Target, an IrrE N-terminal-like domain-containing protein from Corynebacterium (possibly a single domain of it): MGWLSPRAKGGWFPQHDLILLAPGLHPVEELCTLAHELGHATLGHTTHENGWFAQRQERAADRWAARMLISPVEYELAERLHGTHLGGIAHELGVTTHILATWQGLYERTHVRRPAPPPPMR

Starting binder, a 124-residue nanobody: EVQLVESGGGLVQPGGSLTLSCAASGFTFRIIFEAWYRQAPGKKRELVAGIFDDGTTEYMDSVKGRFTISRDNAKNSVYLQMNSLRAEDTAVYYCATFYFLGRLRGGRYLYLLWGQGTLVTVSS

The two are predicted to dock like this:
């Protein structure tokens, strides 16, 4: 089954697995929007009038998109290059800062450890 | 040529089990998310289970605890173990693969590829 998000900057055509995006988006924004809409589609989200349920769906789609767009290895390398400079990290990873922040929340919640220093040679 | 080949479908009694397989071939790029979808007659296609390249999984509520998705990255294959099957699980099951083409900073494109489908029938 596909999904349709009539409020989005694009549309979804379930029988054809198509998502349409608004014209003129910056390529990074376009990719992140696409991944977000695919998150709705993949998770089976539908239009809801209940704001609480709709907000949960938006957060879930963001989390799905973040996992699609950012790998832990690439993130760790970008963080080493840019420190805590979110704009630099997001640029390096080719994502919006919104998606980066979403991913960082997932990363911290899963308690993924940073690589330990090499053990001393003894 | 990029291809997805499903197998493992068939006829099974309620309470039975099946294992679906999806083998990917012809890929020269990293697959990020692989999933099983299903479509029953007269119904919309819906996600059953998916798995990210880091092993994180997603399941629809009605299959949690009964179905398990797993991946063998060395074989580019994804499996769906289906236990405690019910009549409502009857559907054509499709393997789907999400992947990127393009450069990380230079504008990646996200693609979705479907297999041909494998029929699962749960009936007495």
């Amino acid at each position: 089954m596909g999904w349709l998000s009539p409020r989005a900057k694009g549309g979804w055509f379930p029988q054809h697995d198509l998502i349409l995006l608004a014209p003129g988006l910056h390529p990074v924004e376009e990719l992140c929007t696409l991944a977000h809409e695919l998150g709705h589609a993949t998770l089976g989200h539908t239009t809801h009038e209940n704001g609480w349920f709709a907000q949960r769906q938006e957060r879930a789609a963001d989390r799905w998109a973040a996992r699609m767009l950012i790998s832990p290895v690439e993130y760790e390398l970008a963080e080493r290059l840019h420190g805590t400079h979110l704009g630099g990290i997001a640029h390096e990873l080719g994502v919006t800062t919104h998606i980066l922040a979403t991913w960082q929340g997932l990363y911290e919640r899963t308690h993924v450890r940073r690589p330990a220093p090499p053990p001393p040679m003894r | 040529e990029v291809q997805l080949v499903e197998s493992g479908g068939g006829l099974v009694q309620p309470g039975g089990s099946l294992t679906l397989s999806c083998a990917a071939s012809g890929f020269t790029f990293r697959i990020i998310f692989e999933a099983w979808y299903r479509q029953a007659p007269g119904k919309k296609r819906e996600l059953v289970a998916g798995i990210f390249d880091d092993g994180t999984t997603e399941y629809m509520d009605s299959v949690k605890g009964r179905f398990t998705i797993s991946r063998d990255n060395a074989k580019n294959s994804v499996y769906l173990q289906m236990n405690s099957l019910r009549a409502e699980d009857t559907a054509v099951y499709y393997c789907a693969t999400f992947y990127f083409l393009g450069r990380l900073r230079g504008g990646r494109y996200l693609y979705l590829l479907w297999g041909q489908g494998t029929l699962v029938t749960v009936s007495s």

The site is largely helical and centres on a hydrophobic patch around target Trp64 and Met68. Binder Ile32 and Phe33 (CDR1), Phe52 (CDR2), and Phe98, Phe100 and Leu110 (CDR3) all converge on that methionine. Nearby, binder Asp54 and Thr56 make polar contacts with target Arg67, while binder Arg108 hydrogen-bonds to the target backbone at Leu69 and Leu93.

All structures and binding effects here come from computation, and none is an experimental result. Numbering runs sequentially along each chain, without an antibody scheme. Each design is built from and compared with the best so far, called the template.

## Design 1: Phe33Tyr and Glu58Asp

Together, Phe33Tyr and Glu58Asp are predicted to be beneficial. Binder Tyr33 lies against target Thr42, Trp64 and Met68 as the phenylalanine does, now with a hydroxyl on the ring. The shorter Asp58 rests against target Leu43, which the glutamate only grazes. Neither swap can be credited alone, and both enter the template.

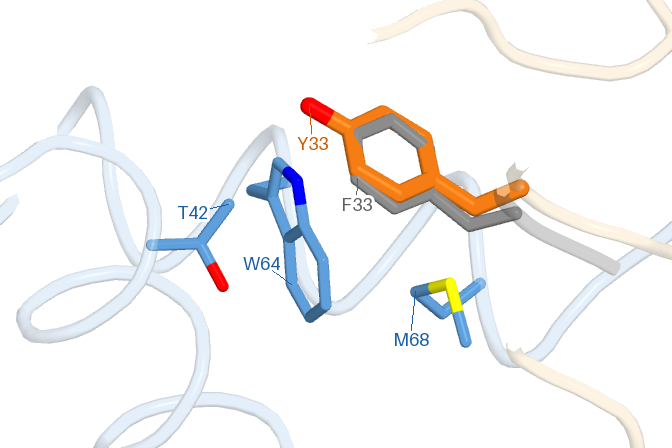
Phe33Tyr, with the old side chain gray, the new one orange, and target Thr42, Trp64 and Met68 blue. In every panel, a dashed line is a polar contact in that particular model; the text follows the consensus of the predictions, so the two can differ.

## Design 2: Ile32Phe

Ile32Phe has a strongly negative predicted effect. The isoleucine touches target Met68, but with phenylalanine the binder cannot be placed reliably. A large, rigid ring may not fit this part of CDR1.

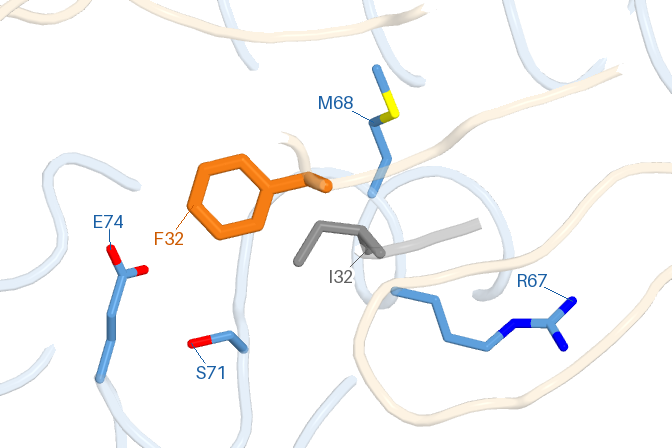
Ile32Phe with target Arg67, Met68, Ser71 and Glu74.

## Design 3: Phe52Ala and Asp58Thr

With Phe52Ala and Asp58Thr, the modelled interaction gets much weaker, and no dependable binding arrangement emerges. Alanine removes the ring that covers target Trp64, Arg67 and Met68, while threonine alters the binder's contact point for target Leu43. Losing the ring seems the likelier cause, though the swaps are not separated.

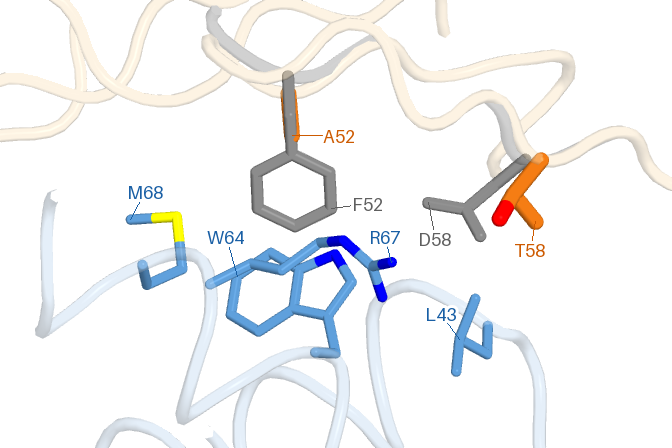
Phe52Ala and Asp58Thr laid onto the template's pose, with target Leu43, Trp64, Arg67 and Met68.

## Design 4: Ile32Pro

The predicted effect of Ile32Pro is positive. Proline keeps the contact with target Met68, and nearby binder Arg30 now hydrogen-bonds to the backbone of target Arg67 and Met68 and leans on Ser71. Binder Lys44 loses a hydrogen bond to the backbone of target Gln15. Proline restricts the chain, so it plausibly shapes CDR1 to present Arg30. The template now carries Pro32, Tyr33 and Asp58.

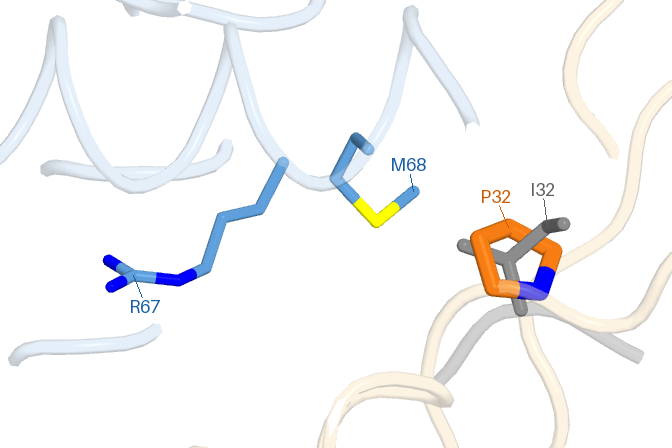
Ile32Pro with target Arg67 and Met68.

## Design 5: Asp54Glu and Leu112Phe

The pair Asp54Glu and Leu112Phe is predicted to be deleterious. The longer acid still forms a salt bridge with target Arg67, and binder position 112 has no consistent target contact either way. Binder Phe98 even gains contact with target Leu38, so the contacts do not explain the decline.

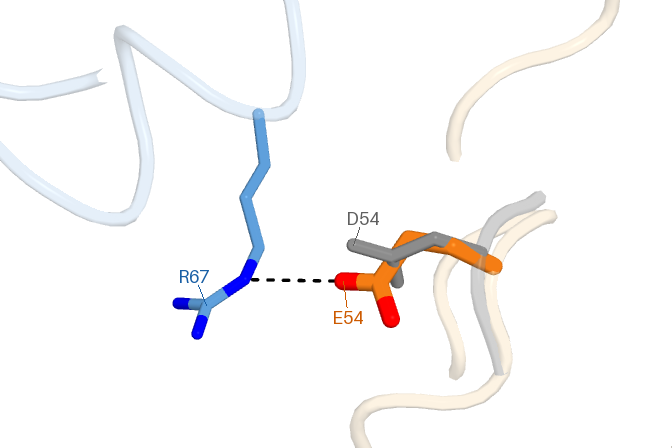
Asp54Glu with target Arg67.

## Design 6: Tyr33Phe and Phe98Leu

Tyr33Phe with Phe98Leu makes the modelled interaction weaker. Binder position 33 keeps the same partners without its hydroxyl. At position 98, phenylalanine spans target Trp64 and Met68, whereas leucine reaches only Trp64. Thinner coverage of the methionine may be responsible, but the missing hydroxyl could also matter.

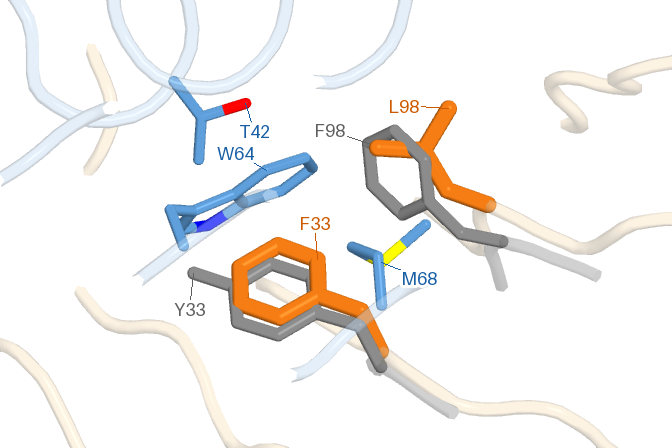
Tyr33Phe and Phe98Leu with target Thr42, Trp64 and Met68.

## Design 7: Arg30Ser

Arg30Ser is predicted to be highly deleterious. The short serine makes no lasting contact, giving up the hydrogen bonds to the backbone of target Arg67 and Met68 and the packing against Ser71. Binder Pro32 and Phe98 also come off target Met68. New contacts from binder Phe98 to target Leu38 and binder Phe100 to target Ala35 apparently cannot compensate, suggesting that Arg30 anchors CDR1.

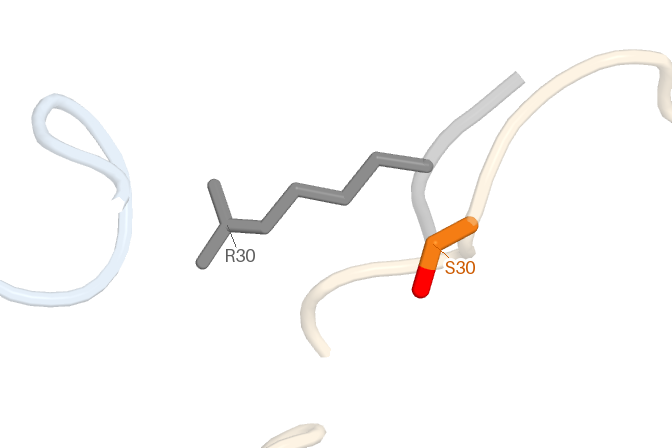
Arg30Ser, with the template binder laid onto the new pose and no target residue near enough to draw.

## Design 8: Arg108Ile and Tyr111Met

Combining Arg108Ile and Tyr111Met has a large negative predicted effect, and the binder docks differently. Isoleucine cannot supply the arginine's side-chain hydrogen bonds to the backbone of target Leu69 and Leu93. It instead sits among target Leu21, Leu31 and Leu69, bonding backbone to backbone with Leu21. Binder Met111 touches target His16, where the tyrosine has no stable partner. These new contacts belong to a less favorable arrangement.

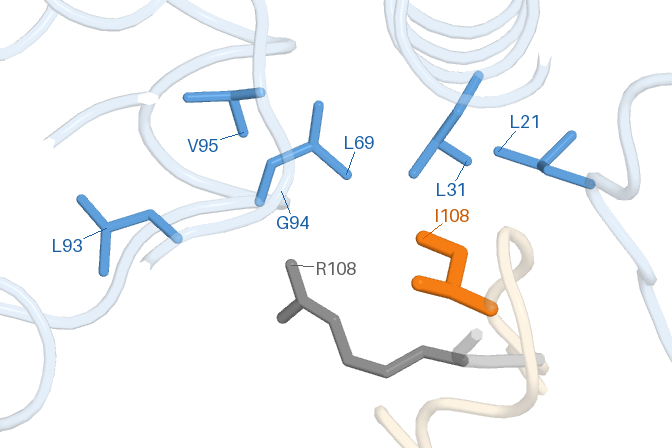
Arg108Ile with target Leu21, Leu31, Leu69 and Leu93.

## Design 9: Pro32Met

The modelled interaction gets far weaker with Pro32Met. Methionine still touches target Met68, but binder Arg30 loses its hold on target Arg67, Met68 and Ser71. Those are the contacts that appear with proline, supporting the idea that position 32 acts through loop shape.

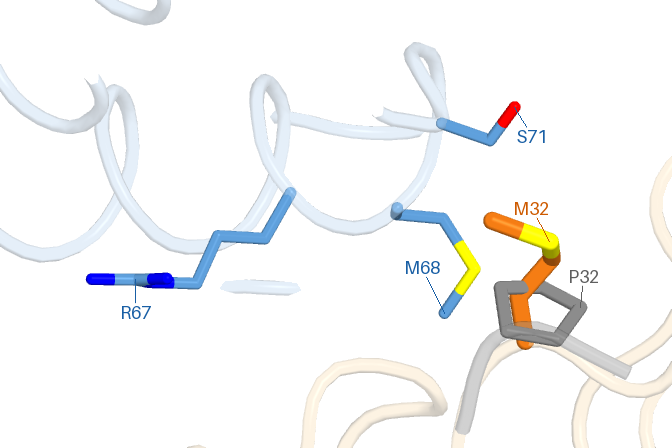
Pro32Met with target Arg67, Met68 and Ser71.

## Design 10: Tyr33Arg and Leu110Asn

Tyr33Arg plus Leu110Asn is predicted to be strongly deleterious, leaving no trustworthy model of the complex. In the template, the tyrosine covers target Thr42, Trp64 and Met68, and the leucine meets target Leu34 and Leu38. Both swaps bring polar groups to mostly nonpolar surfaces, where shedding water is probably costly. Either could account for the loss.

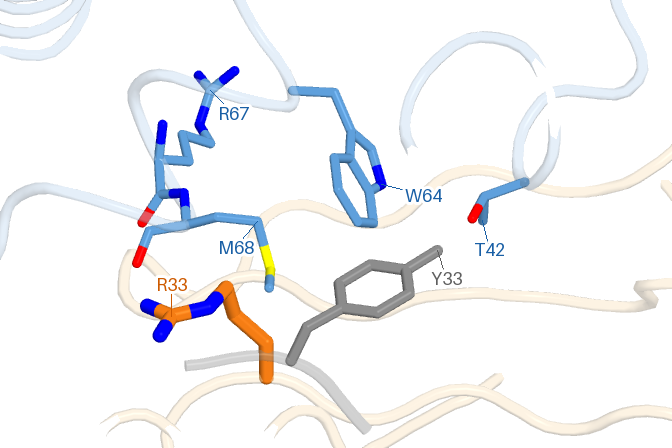
Tyr33Arg laid onto the template's pose, with target Thr42, Trp64, Arg67 and Met68.

## Design 11: Asp58Asn

Asp58Asn is predicted to be neutral. The similarly shaped amide rests against target Leu43 just as the acid does, so the charge appears unimportant here. The template keeps Asp58.

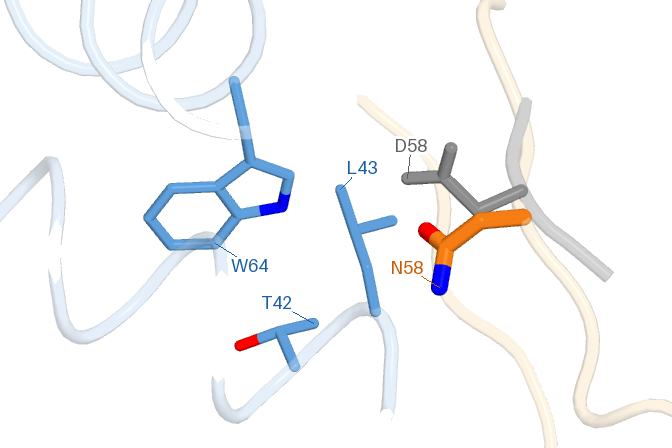
Asp58Asn with target Thr42, Leu43 and Trp64.

## Design 12: Thr56Trp and Leu110Tyr

For Thr56Trp and Leu110Tyr, the predicted effect is sharply negative. Tryptophan stays against target Arg67 but lacks the threonine's hydrogen bond to it, and tyrosine keeps target Leu38 but loses Leu34. Binder Leu47 and Asp58 leave target Thr42 and Leu43, and the salt bridge from binder Arg105 to target Glu92 breaks. Although binder Phe98 and Phe100 pick up target Thr42 and Ala35, the added bulk seems to disturb the wider fit.

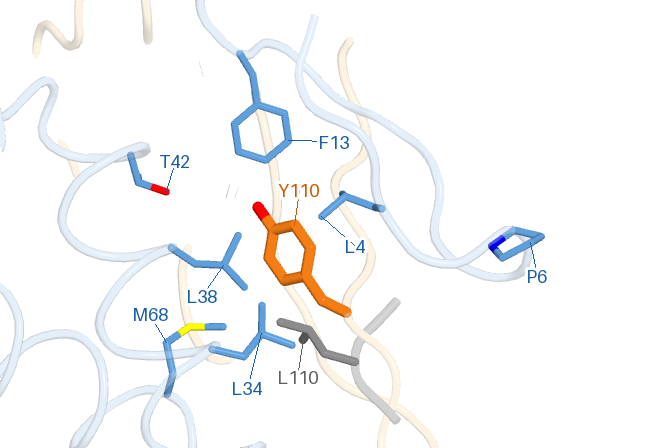
Leu110Tyr with target residues including Leu34, Leu38, Thr42 and Met68.

## Design 13: Arg108Asp

Arg108Asp weakens the modelled interaction. Aspartate only brushes target Leu31 and cannot donate hydrogen bonds to the backbone of Leu69 and Leu93. The binder shifts, and its Phe100, Leu104 and Arg105 lose target Met68, Leu93 and His91 respectively, while its Phe98 and Leu110 gain target Leu38 and Met68. This single swap suggests that Arg108 holds CDR3 in position.

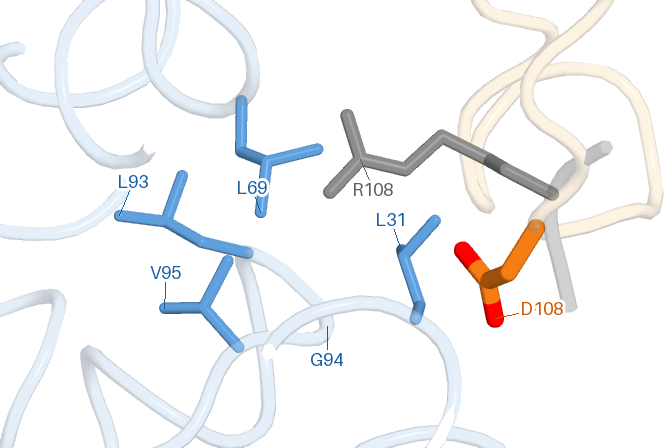
Arg108Asp with target Leu31, Leu69, Leu93, Gly94 and Val95.

## Design 14: Pro32Ile and Tyr33Phe

Pro32Ile and Tyr33Phe, which restore the starting CDR1, are predicted to be very deleterious. The template residues both contact target Met68, but the variant has no reliable placement. Losing the proline's support for binder Arg30 may contribute. That explanation is incomplete, since the starting binder docks with this same loop and differs only at position 58.

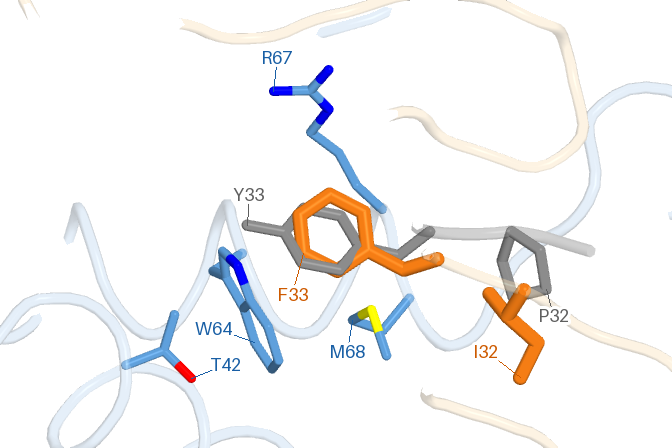
Pro32Ile and Tyr33Phe with target Thr42, Trp64, Arg67 and Met68.

## Design 15: Tyr33Val

Tyr33Val leaves the modelled interaction much weaker and the binder's position uncertain. Valine is hydrophobic but probably too short to span target Thr42, Trp64 and Met68 as an aromatic ring does.

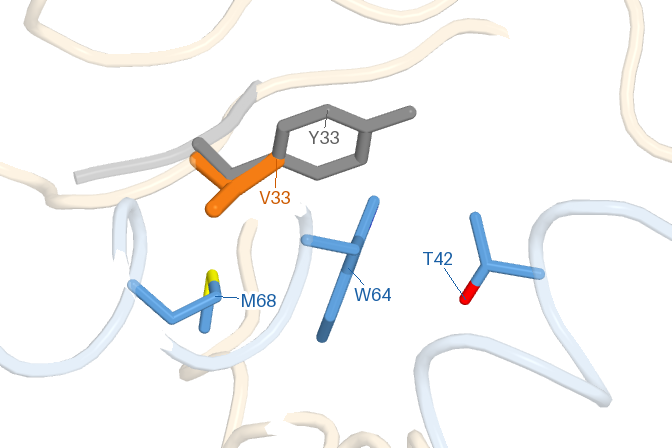
Tyr33Val laid onto the template's pose, with target Thr42, Trp64 and Met68.

## Design 16: Phe52Arg

The predicted effect of Phe52Arg is strongly negative. Arginine gives up the ring's contacts with target Trp64 and Met68 and puts a positive charge beside target Arg67. The binder shifts, its Asp54 and Thr56 lose their bonds to that residue, and its Tyr33 leaves target Thr42. Binder Asp58 gains target Thr42 and Trp64, and binder Leu110 gains target Met68, but repulsion and lost packing likely outweigh these additions.

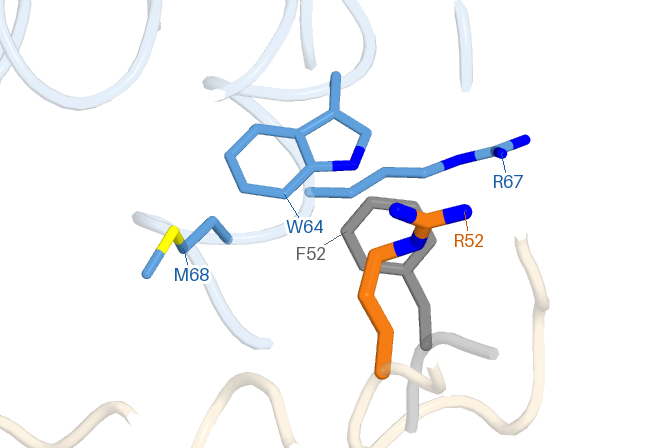
Phe52Arg with target Trp64, Arg67 and Met68.

## The resulting binder

Design 4 is the best overall, carrying Ile32Pro, Phe33Tyr and Glu58Asp. Its modelled interaction is much stronger than that of the starting binder, with moderate confidence in the predicted interface.

Final sequence: EVQLVESGGGLVQPGGSLTLSCAASGFTFRIPYEAWYRQAPGKKRELVAGIFDDGTTDYMDSVKGRFTISRDNAKNSVYLQMNSLRAEDTAVYYCATFYFLGRLRGGRYLYLLWGQGTLVTVSS

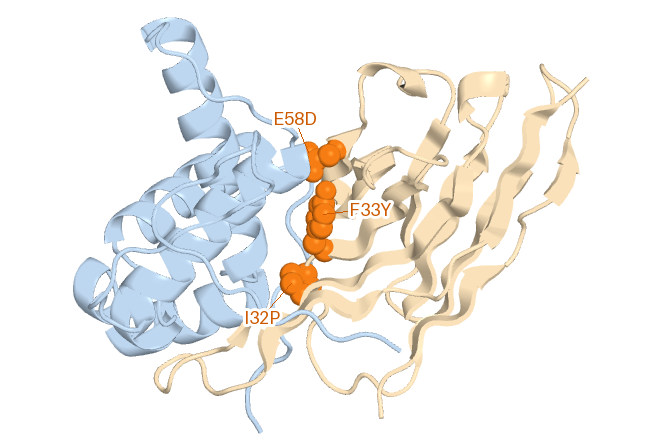
The whole final complex, with the target pale blue, the binder pale orange, and side chains that differ from the start as orange spheres.

## What the target wants

The predictions favor aromatic cover over target Trp64 and Met68, supplied by binder Tyr33, Phe52 and Phe98, with Phe100 alongside. Single swaps support the need for a ring at positions 33 and 52. The case for Phe98, and for binder Leu110 against target Leu34 and Leu38, rests on paired swaps.

Around this core, they favor binder arginines at 30 and 108, long enough to donate hydrogen bonds to the target backbone, and proline at 32, which appears to position Arg30. Target Arg67 is well served by the binder's small polar Asp54 and Thr56, and binder position 58 accepts either aspartate or asparagine.

On the binder, the predictions argue against shrinking the central rings, placing a positive charge next to target Arg67, replacing either anchoring arginine with a short side chain, and putting a large residue at 32. Less certainly, they also disfavor extra bulk at 56 and a polar or bulky residue at 110.